Interviewer: The target is UPF0301 protein SLUN_15130: MTEVSSLTGRLLVASPALADPNFDRAVVLLLDHDDEGSLGVVINRPTPVVVGDILESWAALAGEPGVVFHGGPVSLDSALGVAVIPGDEGPLGWRRVYGAIGLVDLETPPELLSAALGSLRIFAGYAGWGPGQLEDELNDGAWYVVESEPGDVSSPRPESLWRAVLRRQRSELAMFATYPDDPSLN

The starting binder is: PSRHERLQEIVSIETKLERAAEEGLDPEEQLEELIEALAEENPGYSEEFIEEIREELERWIRRR

This is the structural model for those sequences.
């Protein structure tokens, strides 16, 4: 019945040749995907902005390093909360996206989530694709589509996430994990 | 309105519906009130956008 959005919850992993500064070595979690477009957040780009400086009540729940992440180039003044909450039922203020990963209503009192919370990450801005755009980029080889794991979005080691995601694949994608850290040399 | 705005409104209204259910209120009646408030508070949202949100929330209620 509702089997349309097959990419929601997947990761888009930037190929080593992707040179766009917005997405160089990016790992994107897709939060929504259908025939009319997609929305995601880059999960491996921390900023120096401490969560408590913009969302004081959420600071205690934000996972290490406790900073806002740059979710993408669109609407940088907008915040998105993504939380991993295990189990079959979610708390108030949380909407399941895929598996244990879901969206947080940041206007909800944080204590409603705190007992169930596995991890929380705050993003400023997001990445968007229009109709057909993501599919064209996939056909051009700009992204690899891989399964997400709950620990990806809240990784305490964002600087190594791109390689870690590629290395765990059972395909030729693992070979890309040996590429140099400076993609500008590609 | 953007896909981001649609998702945020849905998360917000789902939270309110669950709170209302914990208070013993009928979620279908509460959805009608919340959709009316959404439209009144956001005159820039088209009728089509509001209807998309309503339909997703109606499906959400039926799955509960």
């Amino acid at each position: 019945m509702t089997e349309v959005s097959s990419l929601t919850g997947r990761l888009l992993v930037a190929s080593p040749a992707l040179a766009d500064p917005n997405f160089d070595r990016a790992v994107v979690l897709l939060l929504d995907h259908d025939d009319e477009g997609s929305l995601g957040v880059v999960i491996n780009r921390p900023t120096p902005v401490v969560v408590g400086d913009i969302l004081e009540s959420w600071a205690a729940l934000a996972g290490e390093p406790g900073v806002v992440f740059h979710g993408g180039p669109v609407s940088l003044d907008s915040a998105l909360g993504v939380a991993v909450i295990p189990g079959d039922e979610g708390p108030l203020g949380w909407r399941r996206v895929y598996g244990a990963i879901g969206l947080v209503d940041l206007e909800t009192p944080p204590e409603l989530l705190s007992a169930a919370l596995g991890s929380l990450r705050i993003f400023a801005g997001y990445a968007g694709w229009g109709p057909g755009q993501l599919e064209d980029e996939l056909n051009d080889g700009a992204w690899y589509v891989v399964e997400s794991e709950p620990g990806d979005v809240s990784s305490p080691r964002p600087e190594s996430l791109w390689r870690a995601v590629l290395r765990r694949q059972r395909s030729e994608l693992a070979m890309f994990a040996t590429y140099p850290d400076d993609p500008s040399l590609n | 309105p953007s896909r981001h705005e649609r998702l945020q409104e849905i998360v917000s209204i789902e939270t309110k519906l669950e709170r209302a259910a914990e208070e013993g209120l009928d979620p279908e009646e509460q959805l009608e009130e919340l959709i009316e408030a959404l439209a009144e508070e956001n005159p820039g949202y088209s009728e089509e956008f509001i209807e998309e949100i309503r339909e997703e929330l109606e499906r959400w209620i039926r799955r509960r």

Designer: Every structure and outcome here comes from computation, not from measurement.

Interviewer: The first design is H4L+E14M, in the binder's first helix. H4 rests against target L39, L80 and Y126, while E14 forms a salt bridge with target R95. Is it predicted to bind worse than the reference, our best design so far?

Designer: Yes, worse, with no reliable placement on the target. Methionine cannot pair with R95's charge, and leucine may fit poorly, but the mutations' effects can't be separated. The starting binder stays the reference.

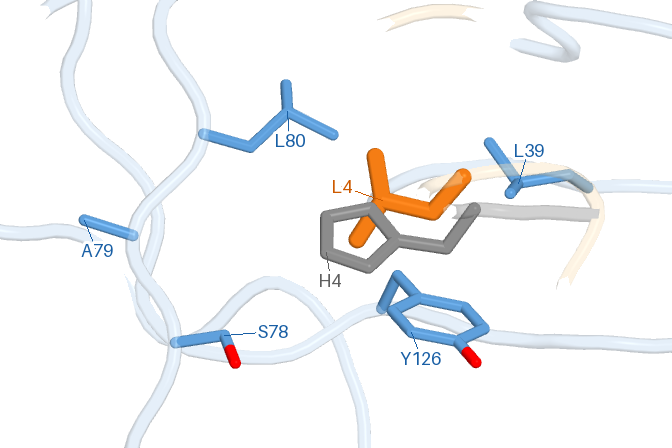
H4L beside target L39, L80 and Y126, with the old side chain gray, the new one orange and target residues blue. Only one of the repeated predictions is pictured each time, with dashes for its possible hydrogen bonds; the description keeps to bonds found in a majority of the models.

Interviewer: S2, in the loop before that helix, grazes target Y126. What consequence does S2Y have for predicted binding?

Designer: It weakens, and the binding position becomes uncertain. A bulky ring may be hard to accommodate there. We keep serine.

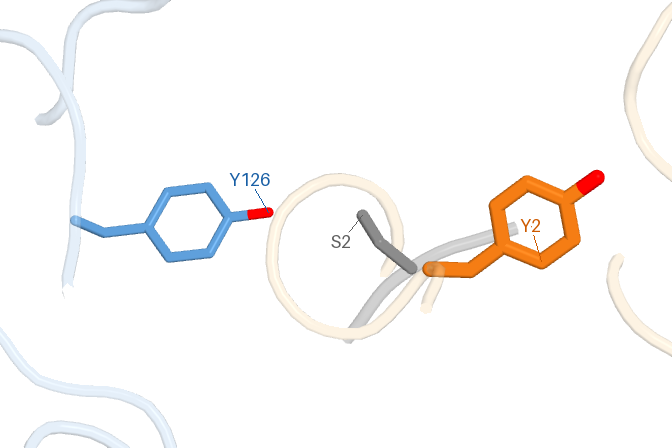
S2Y beside target Y126.

Interviewer: Take S12R+E52S. S12, in the first helix, just brushes target D105; E52, in the third, has no lasting target contact. Is this change predicted to be neutral?

Designer: No, it's beneficial, and this becomes the reference. R12 lies against target D105 and E107, forming a salt bridge with E107, and binder T15 gains a hydrogen bond to D105. S52 makes no lasting contact either. A long, positive side chain reaching an acidic loop is the likely explanation, though neither mutation is tested alone.

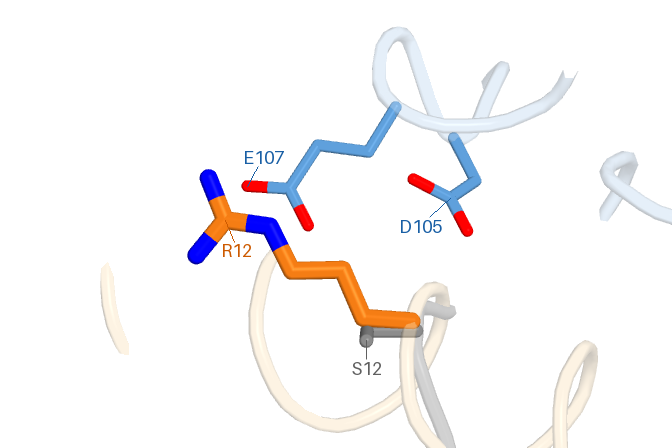
S12R with target D105 and E107.

Interviewer: R3, early in the first helix, lies along target G37, S38 and L39 and forms salt bridges with D32 and D34. How would you characterise the predicted outcome of R3Y?

Designer: Severely impaired binding, with no dependable pose. Tyrosine probably loses the attraction to those aspartates while adding a rigid ring. R3 stays.

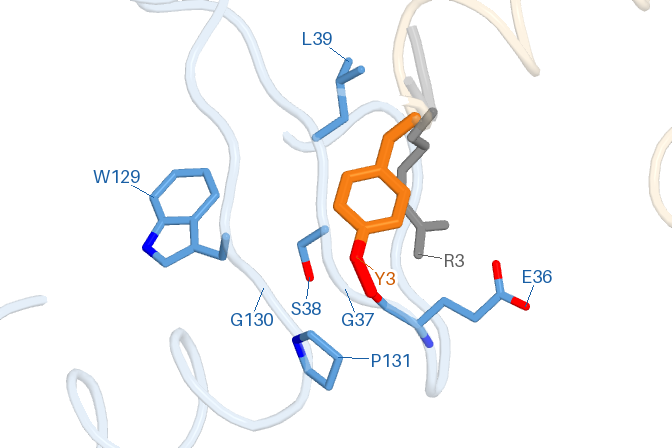
R3Y near target E36, G37, S38 and L39.

Interviewer: Would R12Y, replacing the arginine that meets target D105 and E107, disrupt binding?

Designer: Yes, the prediction is far worse and the placement unreliable, so we keep R12. Losing the salt bridge may be only part of it: the starting binder docks with serine here, so the ring itself may be unwelcome.

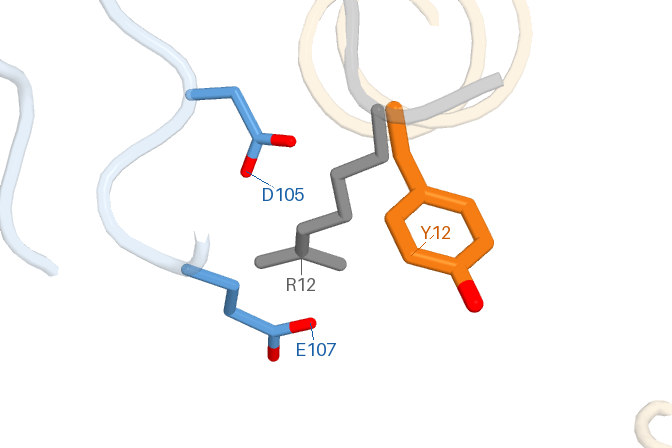
R12Y with target D105 and E107.

Interviewer: R19, further along the first helix, only skims target L92, P109 and L112. Which is expected to bind more tightly, R19A or the reference?

Designer: R19A, which becomes the new reference. Alanine keeps just a light touch on L92, so no new contact explains the gain. Perhaps a flexible, charged side chain contributes little beside nonpolar residues, while alanine favors the helix.

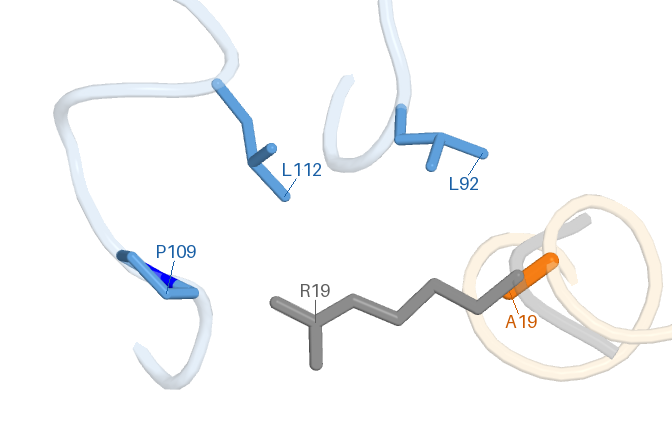
R19A near target L92, P109 and L112.

Interviewer: L7, on the first helix, nestles against target L103. Is L7K going to bind worse in the prediction?

Designer: Yes, far worse, without a convincing pose. Lysine likely puts a charge where a nonpolar contact would shield it from water, which is costly. Leucine stays.

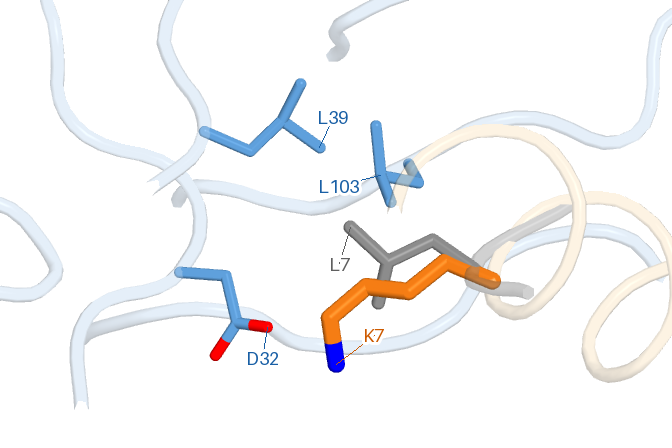
L7K with target D32, L39 and L103.

Interviewer: R3M+L7A alters both the L103 contact and the arginine that pairs with target D32 and D34 and hydrogen-bonds to G37's backbone. What does it do to predicted binding?

Designer: Binding becomes much weaker, and the pose is uncertain. Methionine lacks arginine's charge and hydrogen-bond donors, and alanine may fall short of L103. Either or both could be responsible, and neither is kept.

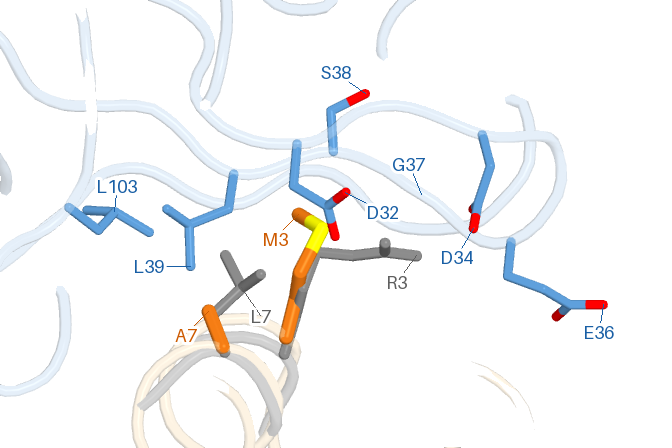
R3M+L7A laid onto the earlier design's pose, with target D32, D34, G37 and L103.

Interviewer: R6, in the same helix, has only a glancing contact with target D32. Is R6T neutral in the prediction?

Designer: No, it's highly detrimental, leaving no trustworthy placement. So faint a contact doesn't explain that. Threonine branches next to the backbone and is less comfortable in helices, and the positive charge may matter near D32. We retain R6.

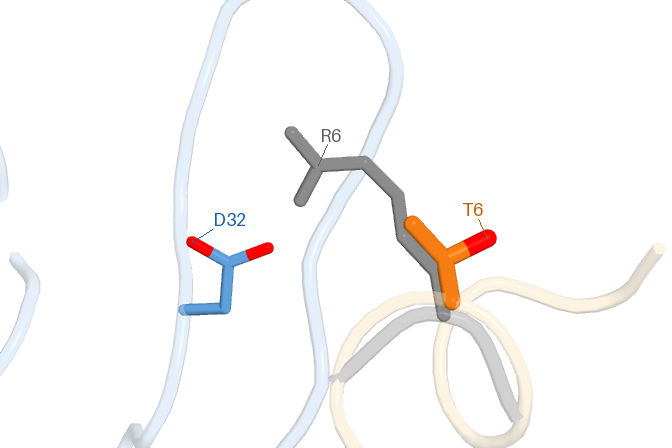
R6T beside target D32.

Interviewer: V11 sits midway along the first helix, against target R95, L103 and D105. Characterise the predicted outcome of V11P.

Designer: Greatly impaired binding, with no clear docking position. Proline lacks the backbone hydrogen-bond donor that a mid-helix residue needs, so it probably distorts the main binding helix. V11 stays.

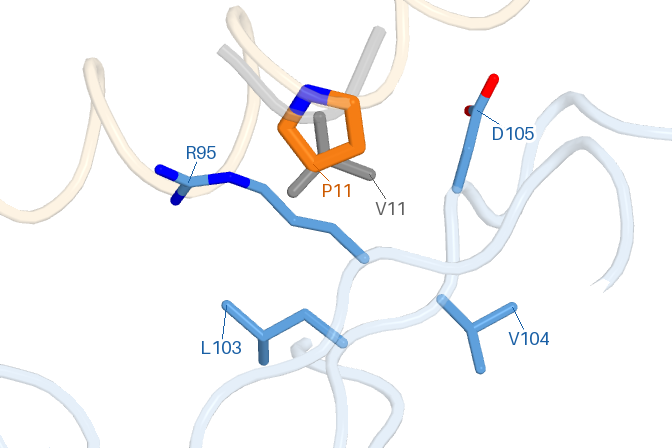
V11P with target R95, L103, V104 and D105.

Interviewer: L7Y+V11I enlarges both of those residues, which share target L103 as a partner. Would that disrupt predicted binding?

Designer: Yes, badly, and no reliable pose emerges. The extra bulk may crowd a snug patch, although we can't blame either mutation individually. The reference is unchanged.

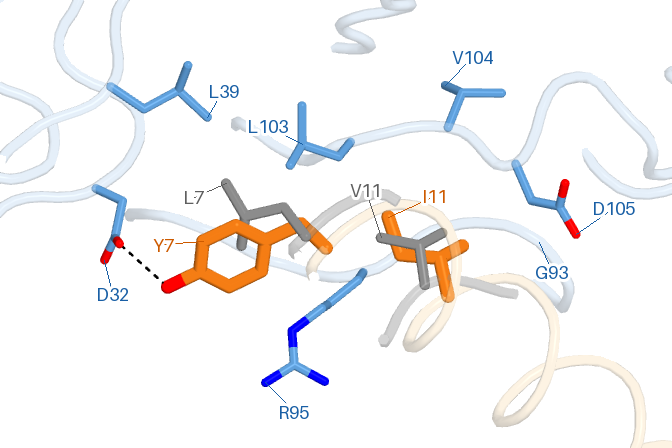
L7Y+V11I with target L39, R95, L103 and D105.

Interviewer: R12Y comes up again, now with A19 in place and R12 salt-bridged to target E107. Which is predicted to bind more tightly, this design or the reference?

Designer: The reference, by a wide margin. The tyrosine design again has no dependable placement, suggesting that the ring is a poor match for this acidic loop in either background. R12 remains.

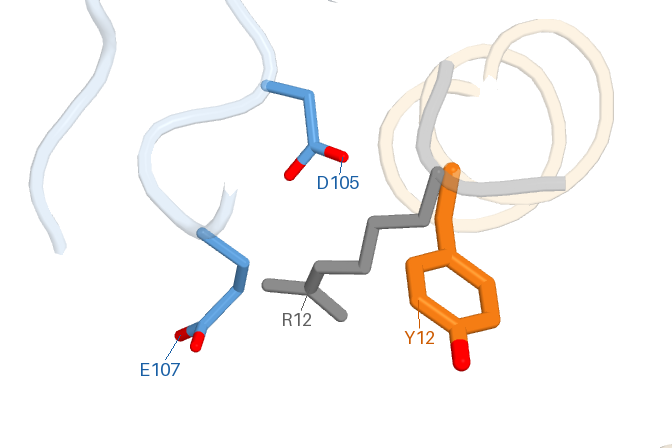
R12Y beside target D105 and E107.

Interviewer: E18, late in the first helix, leans on target L92. Is the charge reversal E18R expected to bind worse?

Designer: No, better, and it becomes the reference. R18 keeps the L92 contact and hydrogen-bonds to the backbone of target G90, P91 and W94. Arginine can donate hydrogen bonds to backbone carbonyls, which glutamate cannot. That seems to outweigh losing binder T15's hydrogen bond to target D105.

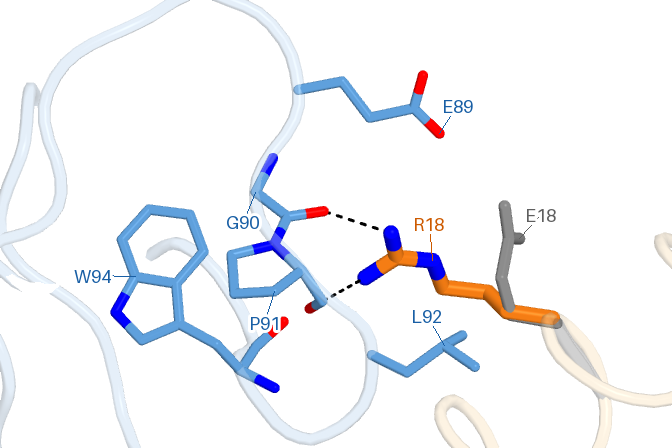
E18R with target G90, P91, L92 and W94.

Interviewer: R3 still spans target G37 to L39 and pairs with D32 and D34. What consequence does R3P have in the prediction?

Designer: Binding becomes weaker, so R3 stays. P3 merely brushes target L39 and Y126, and binder H4 loses its hold on L39. However, binder R6 gains a salt bridge with target D32, and H4 a hydrogen bond to A79's backbone. These may partly offset the missing arginine, and proline is generally easier to accommodate at a helix's start than in its middle.

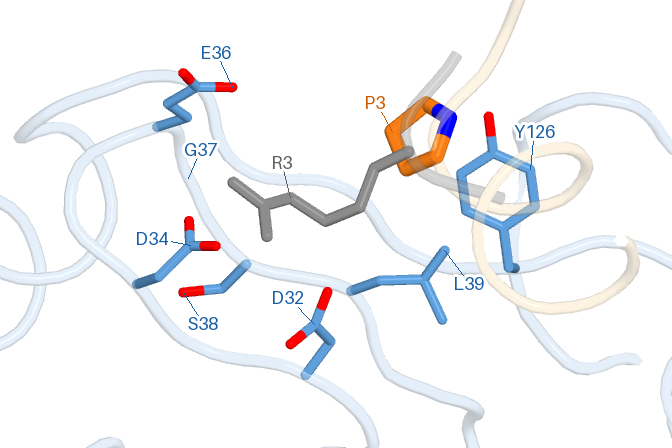
R3P with target D32, D34, L39 and Y126.

Interviewer: Consider I10D+R18L, both in the first helix. I10 lies against target R95, and R18 touches L92 and bonds to the surrounding backbone. Is the pair predicted to be neutral?

Designer: No, it's strongly detrimental, with an uncertain pose. Leucine's side chain cannot make those hydrogen bonds, and aspartate, despite complementing R95's charge, gives up nonpolar surface and suits helices poorly. Their shares of the loss are unknown, and both are dropped.

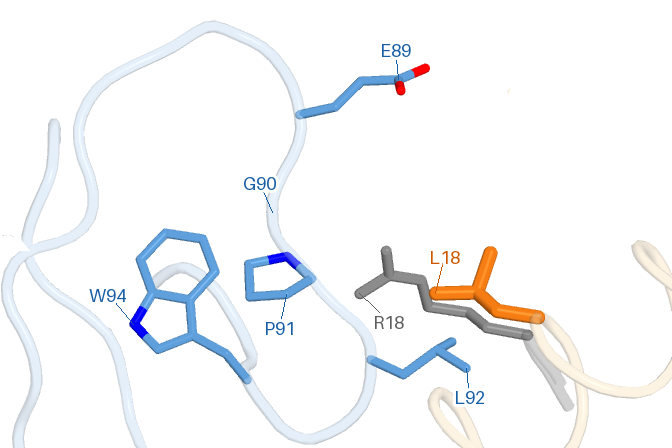
R18L with target G90, P91, L92 and W94.

Interviewer: H4, near the start of that helix, touches target L39, L80 and Y126. How would you characterise predicted binding for H4A?

Designer: Improved, so it becomes the reference. A4 still meets L39 and Y126, while binder Q8 now rests against target L80 and binder S2 hydrogen-bonds to Y126. The smaller side chain plausibly lets its neighbours settle against the target. That would fit the earlier loss with leucine here, though that design also carries E14M.

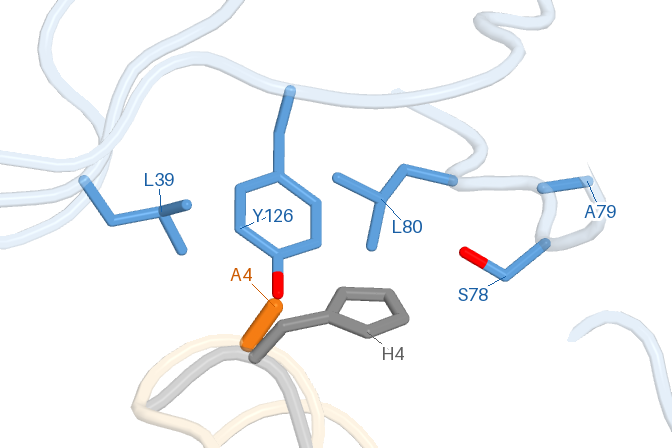
H4A with target L39, L80 and Y126.

Interviewer: Which design is best overall?

Designer: That last one, carrying H4A+S12R+E18R+R19A+E52S. It has a confidently modelled interface and is predicted to bind far better than the starting binder. Its sequence is: PSRAERLQEIVRIETKLRAAAEEGLDPEEQLEELIEALAEENPGYSEEFIESIREELERWIRRR

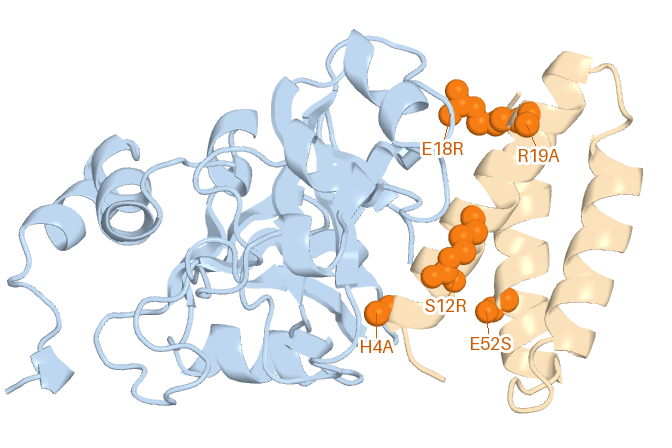
The final complex, with the target pale blue, the binder pale orange and side chains that differ from the start shown as orange spheres.

Interviewer: So what does this target want from a binder?

Designer: The predictions favor an intact first helix with a nonpolar centre and well-placed arginines. Binder R3 pairs with target D32 and D34, R12 reaches E107, and R18 bonds to the backbone around L92. Between them, binder L7 and V11 cover target L103. Target R95 is met by binder I10 and V11 and by the negative charges of E14 and, from the third helix, E56.

They also favor alanine at binder positions 4 and 19, with S2 and Q8 contacting target Y126 and L80, and keeping R6 despite its slight contact. They argue against tyrosine at binder positions 2, 3 and 12, lysine at 7, and proline at 3 or 11. Enlarging 7 and 11 together also looks unfavorable, as do the paired mutations that remove E14's charge or R18's hydrogen bonds, though those individual contributions remain unresolved.